The target was an acyl-CoA thioesterase from Eubacteriales.

Target sequence: MGGYRTMNSKKAADSHTVMSEIVLLSSTNGSGRLFGGQIMSWMDIAGAICAKRHCGCEVVTVSVDHLSFIKPAMPNDVVVLTADLESVGNTSMKIRITAEIEPLGAGGTNERMLTSEAYFTYVAIGPDGRKHTVPRLEK

Starting nanobody, numbered sequentially along the chain: QVQLQESGGGLVQAGGSLRLSCAASGSDISGDAAGWYRQAPGKQREFVAISDGDYILYAGSVKGRFTISRDNAKNTVYLQMNSLEPEDTAVYYCNVQSRLDQYWGQGTQVTVSA

A model of the two together, with the target as the first chain:
Amino acid sequence: MGGYRTMNSKKAADSHTVMSEIVLLSSTNGSGRLFGGQIMSWMDIAGAICAKRHCGCEVVTVSVDHLSFIKPAMPNDVVVLTADLESVGNTSMKIRITAEIEPLGAGGTNERMLTSEAYFTYVAIGPDGRKHTVPRLEK
Amino acid sequence: QVQLQESGGGLVQAGGSLRLSCAASGSDISGDAAGWYRQAPGKQREFVAISDGDYILYAGSVKGRFTISRDNAKNTVYLQMNSLEPEDTAVYYCNVQSRLDQYWGQGTQVTVSA
């Protein structure tokens, strides 16, 4: 007990998360479900990882704000999801998540195209199943 | 091609309820993500709710008061709005996210009076 370190604050960079996915043709049934549902799931996963890195425990998604679908991602596109901690409450973490299409074979880094953006709010859940306080966000 | 028609808007007192409907035609939307956005005068359109099968997300400002649901047999998406506040006043738009496109309805006005 006396030898452990308690983390009272962390920097946003400590939880910065990048996740890359390929839009799989084999996952479609011809209805086009790849766009909305798949992107939402990937964003939620990237955000959950970012939140877990910050709080060190399990998290649950409680709400989403400013969800937008700007451009569709097509089969075989590479989608890059970036999650960054925006702010914290006592037990909550607000995380900005972007999804961008990365062109295959391009040498330029400015060719990525924003396809979706949202703010996800997560709440930390401790081993007892109750809300758990999170580290403060250093400025 | 999908066409969306919203209905169910109107004038309601604060604390009241409305149920919005979005009827889709031209294609079956049961496999698509479908949701609601709203736009108040002078503001940007903002997200309200989205449903993709059992995966449902809400904006923080409406969670606990609004419920999105679907009736696939009628090709229709619903938004049950309870405990309405004047800040909920807006034009409400239905949105469907298909594989290649997204589709918007023309909107239905919701006005919440004090």

All structures here were computed, and every change in binding is a model's prediction for that variant's interface, not a measurement.

The first step combined D52N and Y55Q in CDR2 with L100I in CDR3, and predicted affinity rose sharply. N52 gave up the aspartate's salt bridge to target R33 but kept its hydrogen bond to the G37 backbone and its packing on G37 and M40. Q55, like the tyrosine, lay against target M40 and hydrogen-bonded to D44, while I100 took over the leucine's contact with M74. Neutral amides may suit this partly nonpolar helix surface, but the contacts did not explain the gain, and no single mutation could be credited. This variant became the running best.

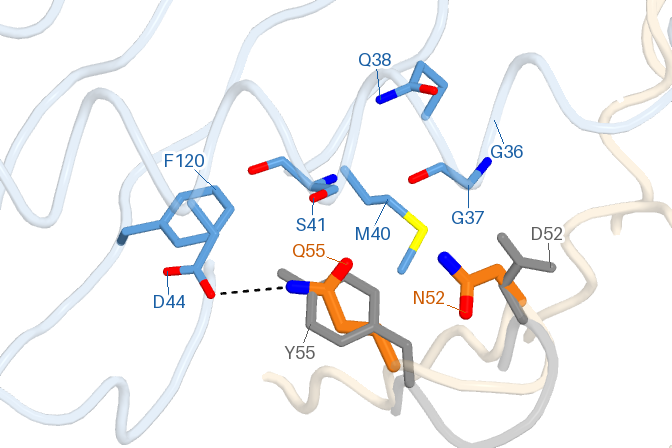
D52N and Y55Q near target G37, M40 and D44, with old side chains in gray, new ones in orange and target residues in blue. Each close-up shows one of several predicted models, with close polar atoms joined by dashes; the description keeps to bonds found in a majority of the models.

A33F, in CDR1, was predicted to be very damaging. The alanine had rested on target G36, and with phenylalanine the model could not place the nanobody reliably. Glycine lets a partner come close to a helix backbone, probably too close here to admit a ring.

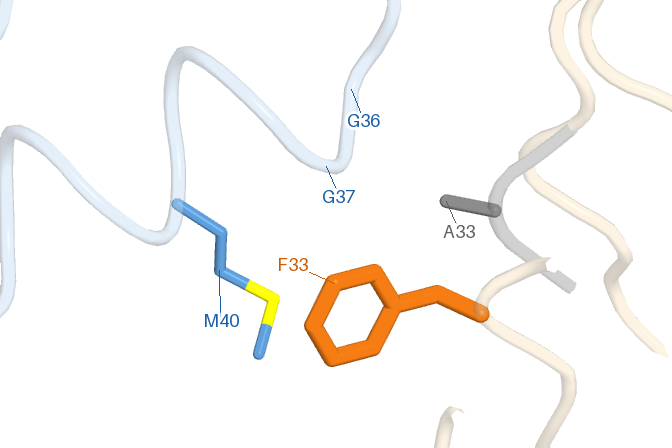
A33F beside target G36, G37 and M40.

With I50V in CDR2, predicted affinity fell steeply. The isoleucine had touched target M40, L67 and F69, whereas valine reached only M40. Being one carbon shorter, it probably left this hydrophobic patch underfilled.

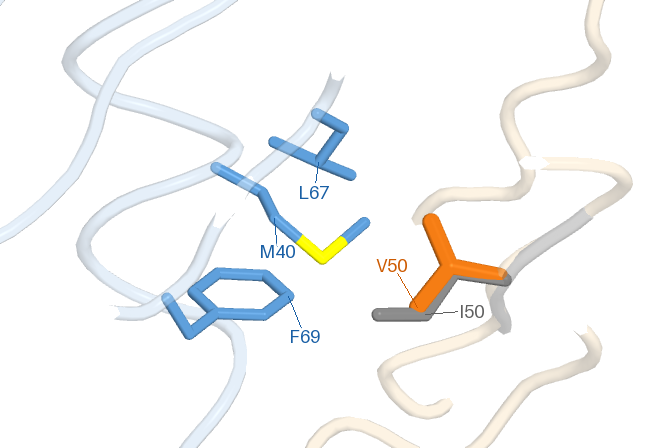
I50V with target M40, L67 and F69.

The next step made N52R, Y58D and A59M together in CDR2 and was predicted to bind far worse. No dependable model of the complex emerged. N52 had fitted against target G37 and M40, and the backbones of Y58 and A59 had hydrogen-bonded to the target strand at V64. A long arginine could crowd the helix, and the other mutations could disturb the strand pairing, but their effects could not be separated.

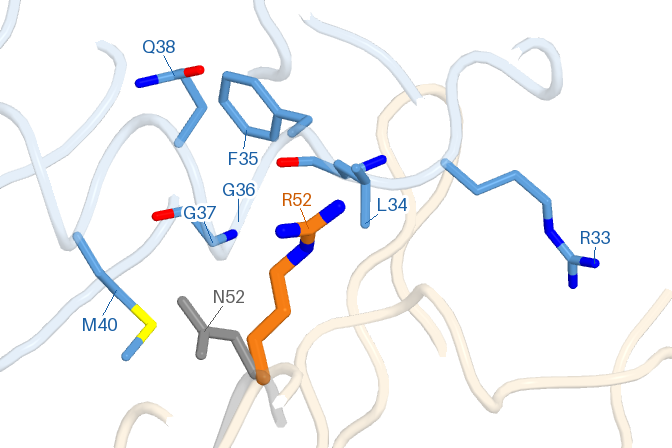
N52R, overlaid on the running best's pose, near target R33, G37 and M40.

S27T, in CDR1, was predicted to be harmless, though no improvement. Neither serine nor threonine made lasting contact with the target, so the extra methyl group had little to act on. The running best was unchanged.

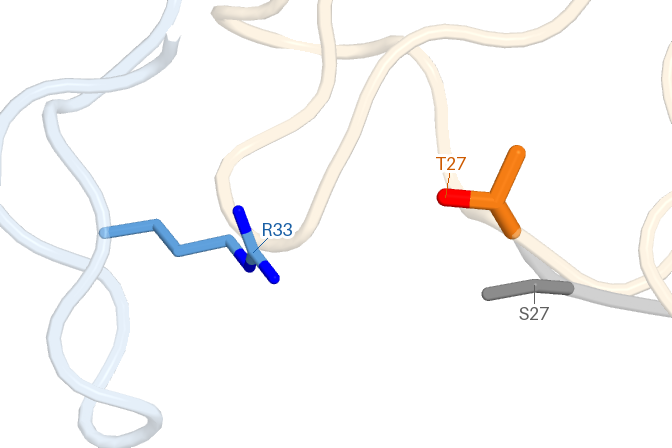
S27T with target R33.

A33Y was predicted to be very harmful. In place of alanine's contact with target G36, the tyrosine packed on G37 and M40 and hydrogen-bonded to the G37 backbone. Binder N52 lost those very interactions, so the ring appeared to displace a well-placed neighbor. New contacts can cost more than they bring, and both aromatic variants suggested that position 33 needed to stay small.

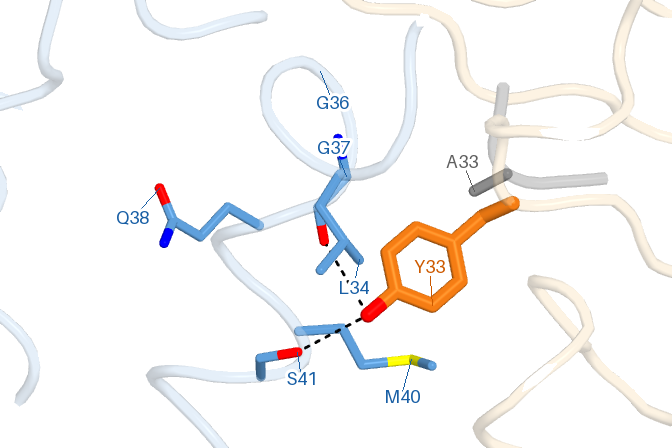
A33Y near target G36, G37 and M40.

Predicted affinity decreased with Q97T in CDR3. Both side chains packed on target F69, so the contacts offered no clear explanation. The longer, more flexible glutamine may have covered the ring better than a short, branched threonine.

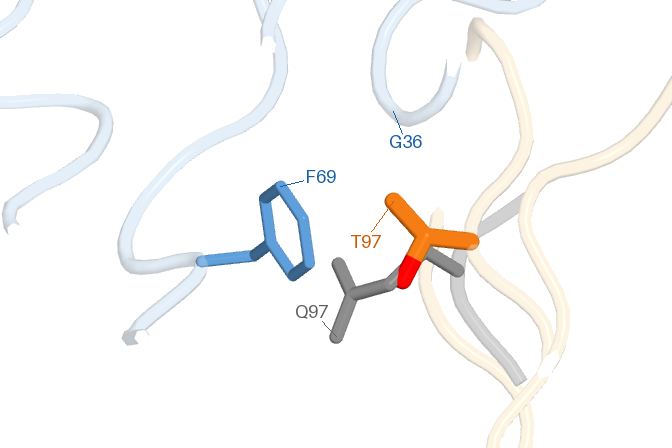
Q97T beside target G36 and F69.

D28N and D32G in CDR1, together with S98L in CDR3, were predicted to be highly damaging. Neither aspartate had held a steady contact, and S98 had only grazed target F35, yet the variant's placement became uncertain. Glycine's flexibility or leucine's bulk may have altered the loops, though the cause remained unresolved.

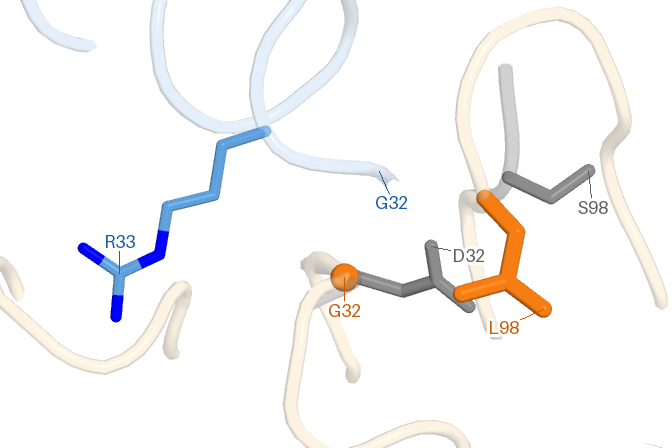
D32G and S98L near target G32 and R33.

A59H, in CDR2, was predicted to bind much worse. The histidine packed on target D65, but the alanine's backbone hydrogen bond with V64 disappeared. Binder G60 also lost its backbone bond to D65, and binder A33 came away from G36. A bulky side chain here seemed to pry the paired backbones apart, shifting the nanobody.

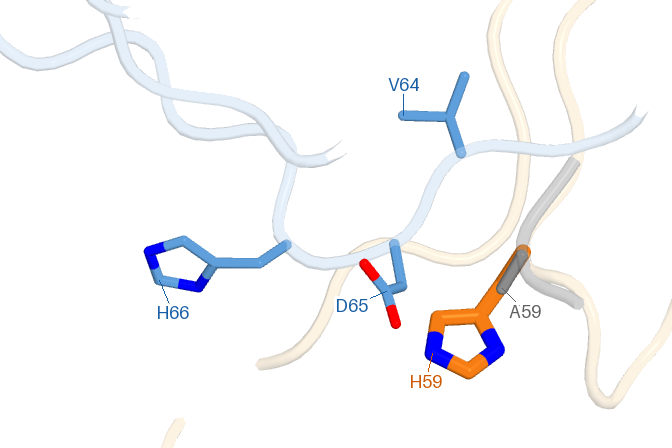
A59H alongside target V64, D65 and H66.

D28T, in CDR1, was predicted to be tolerated, with affinity about level. Neither residue engaged the target consistently, which suggested that the negative charge contributed little. The mutation was not carried forward.

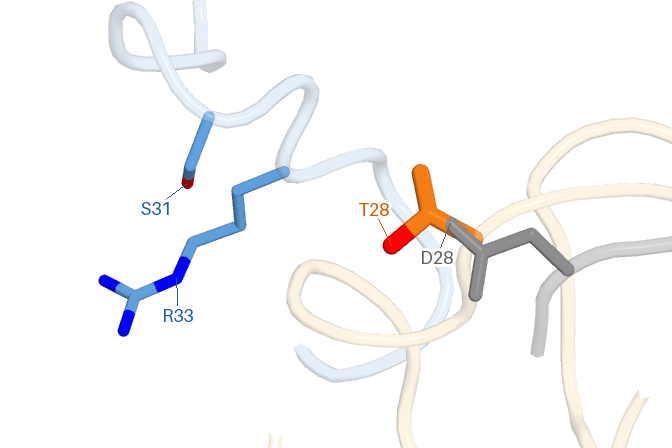
D28T with target S31 and R33.

When D32E, I50M and the reversion I100L were combined, predicted affinity fell. Unlike the aspartate, E32 reached the target, hydrogen-bonding to the G36 backbone, and L100 touched P72 as well as M74. Binder M50, however, held only target M40 and lost L67 and F69. That loss echoed I50V and may have outweighed the additions, although this step did not isolate it.

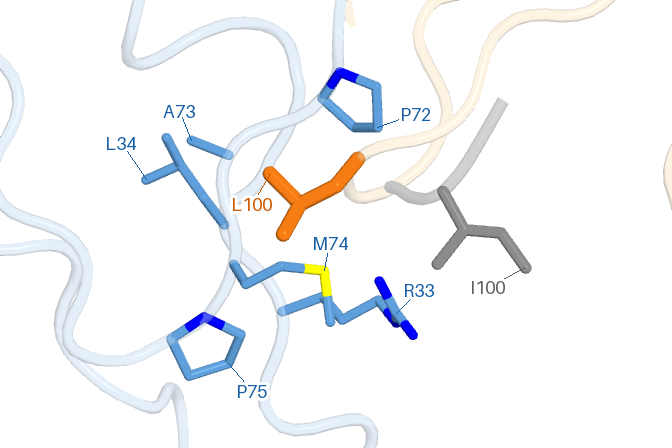
I100L near target P72, A73 and M74.

L57I, in CDR2, was predicted to be severely harmful. Leucine had nestled among target M40, V64 and F120, but its isomer yielded no trustworthy pose. Isoleucine branches right next to the backbone, which may have put its bulk in the wrong place for this pocket despite similar hydrophobicity.

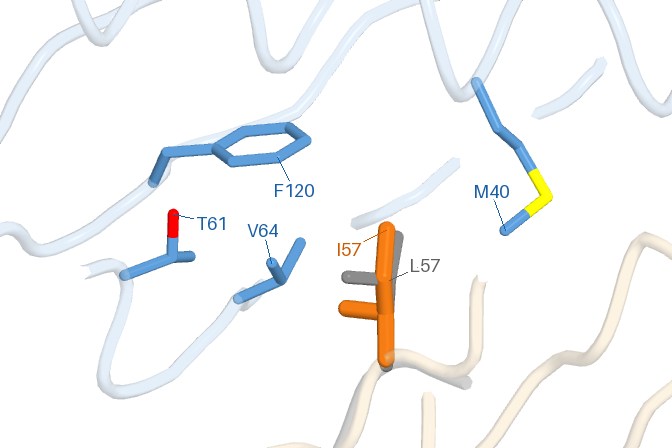
L57I among target M40, V64 and F120.

G31W and D32K in CDR1, made with L57W, were predicted to bind worse. Binder positions 31 and 32 had contributed little contact; now W31 packed on target G32 and K32 on L34, while binder D54 gained a salt bridge to R33. W57 kept target M40 and V64 and hydrogen-bonded to D44, but lost F120. Meanwhile, binder N52 and Q55 both left M40, and Q55 lost its bond to D44. Tryptophan may have been too large to share this space, though the CDR1 mutations could also have been responsible.

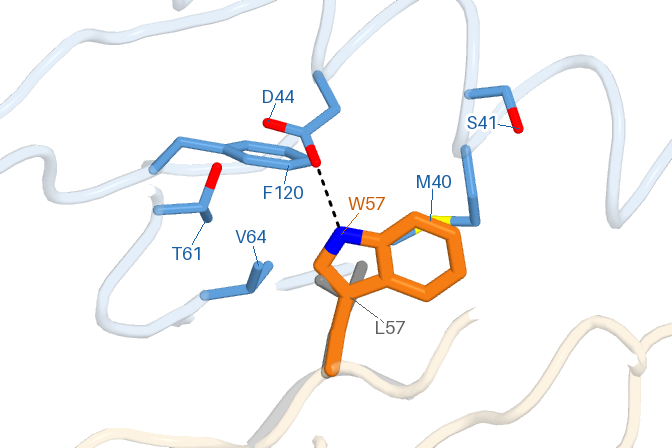
L57W with target M40, D44, V64 and F120.

S27L left predicted affinity essentially unchanged. Leucine, like serine, found no steady partner on the target. Binder I50 lost its contact with L67 without evident cost, suggesting that this contact alone was not decisive. The running best stayed in place.

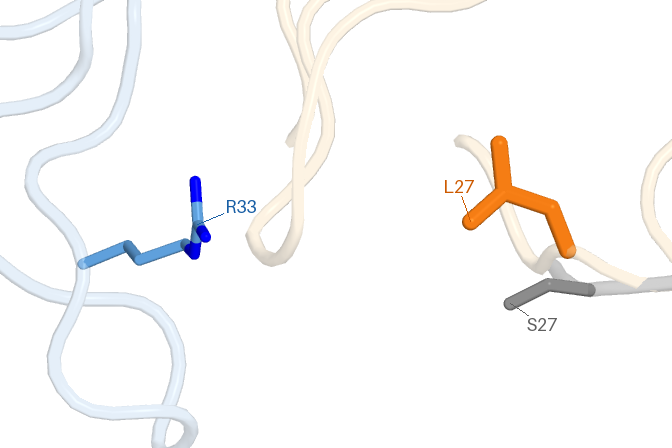
S27L with target R33.

L57F was predicted to be advantageous. Phenylalanine preserved leucine's packing on target M40, V64 and F120 and extended it to D44, although binder Q55 no longer lay against M40. The flat ring probably filled the pocket more fully, without isoleucine's early branch or tryptophan's width. The mutation joined the running best.

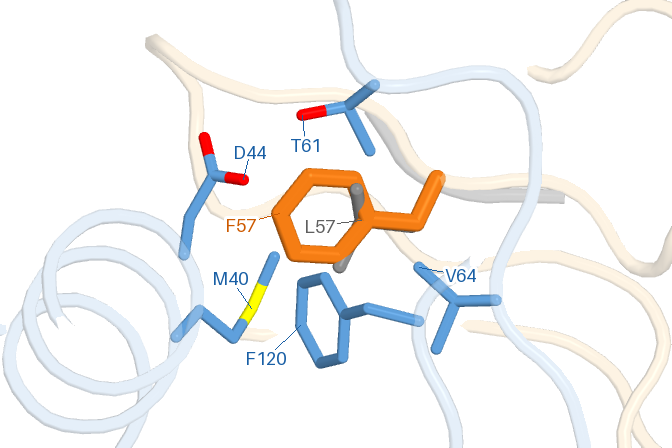
L57F among target M40, D44, V64 and F120.

On that background, I50L decreased predicted affinity. Leucine retained target M40 but lost L67 and F69; binder A33 also slipped off G36, and N52 off M40. Valine and methionine had likewise reached only M40, so isoleucine's particular length and branching appeared necessary to span the patch.

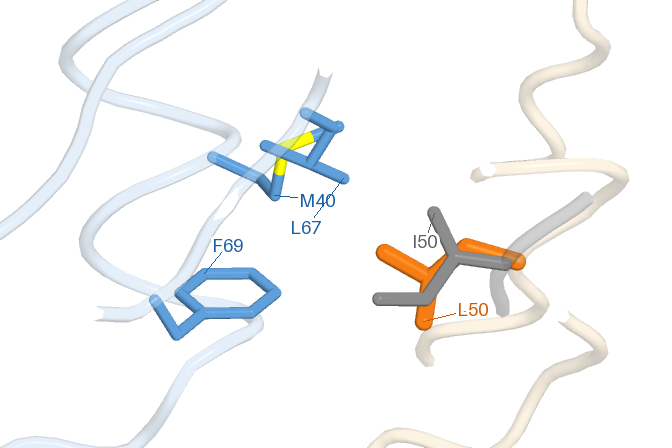
I50L with target M40, L67 and F69.

Together, S51P and A59F in CDR2 and S98D in CDR3 were predicted to be strongly damaging. The model found no convincing way to seat this variant. The original residues had only brushed the target: S51 at M40, A59 along S63 to D65, and S98 at G32. Proline could distort the backbone, phenylalanine could crowd the strand as histidine seemed to, and aspartate added a charge, but none could be singled out.

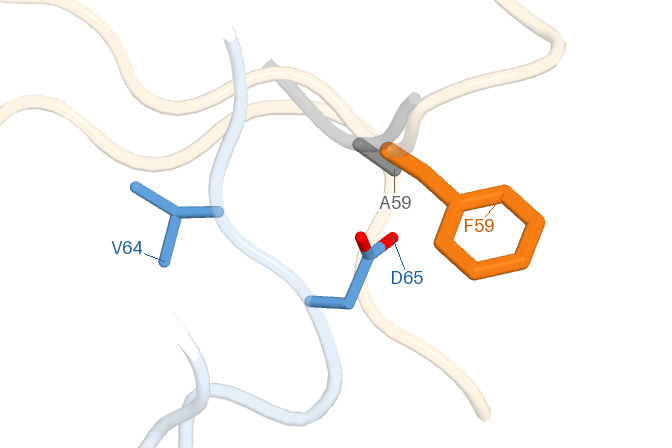
A59F, overlaid on the running best's pose, beside target V64 and D65.

With F57A, predicted affinity fell a long way. Alanine kept only target V64, giving up M40, D44 and F120, and binder A33 lost G36. Removing the ring presumably emptied the pocket and loosened the surrounding fit.

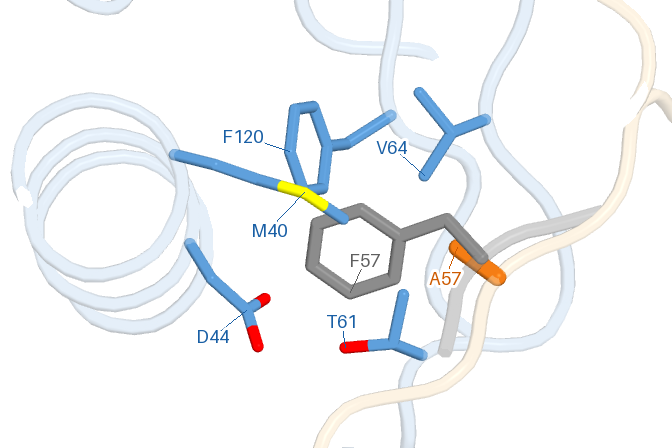
F57A with target M40, D44, V64 and F120.

The best design overall carried D52N, Y55Q, L57F and L100I. It had a confidently modelled interface and was predicted to bind far better than the starting nanobody.

Final sequence: QVQLQESGGGLVQAGGSLRLSCAASGSDISGDAAGWYRQAPGKQREFVAISNGDQIFYAGSVKGRFTISRDNAKNTVYLQMNSLEPEDTAVYYCNVQSRIDQYWGQGTQVTVSA

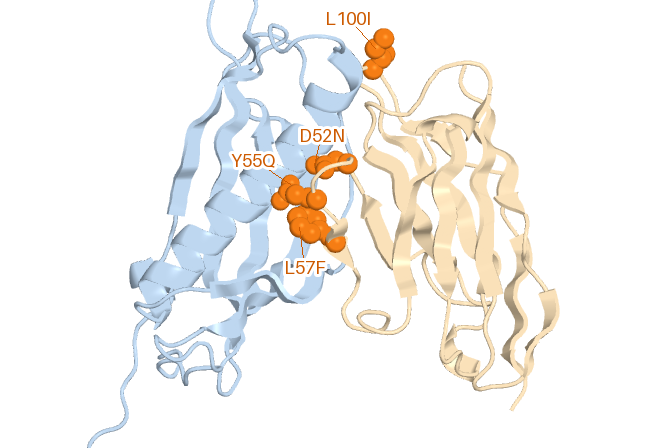
The whole final complex, with the target in pale blue, the binder in pale orange and side chains that differ from the start as orange spheres.

For this target, the predictions favored closely fitted hydrophobic side chains around M40. Binder position 57 did best with phenylalanine, reaching target V64 and F120, and position 50 with isoleucine, reaching L67 and F69. Along the target helix, the favored design had a small A33 against G36, N52 bonded to the G37 backbone and Q55 bonded to S41 and D44, though the two amides were only introduced as part of a group. Binder Q97 was preferred to threonine against target F69.

The favored pose also relied on hydrogen bonds to the target's backbone, from binder Y58 to V64, K63 to V62, Y37 to L67 and Q102 to F69, with the backbone of binder G60 bonding to D65 and F47 packing on V64 and L67. The predictions argued against bulk at binder positions 33 and 59, against shrinking or reshaping I50, and against alanine or isoleucine at 57. Single mutations at 27 and 28 made little difference, and added contacts did not pay off in variants that disrupted the existing fit.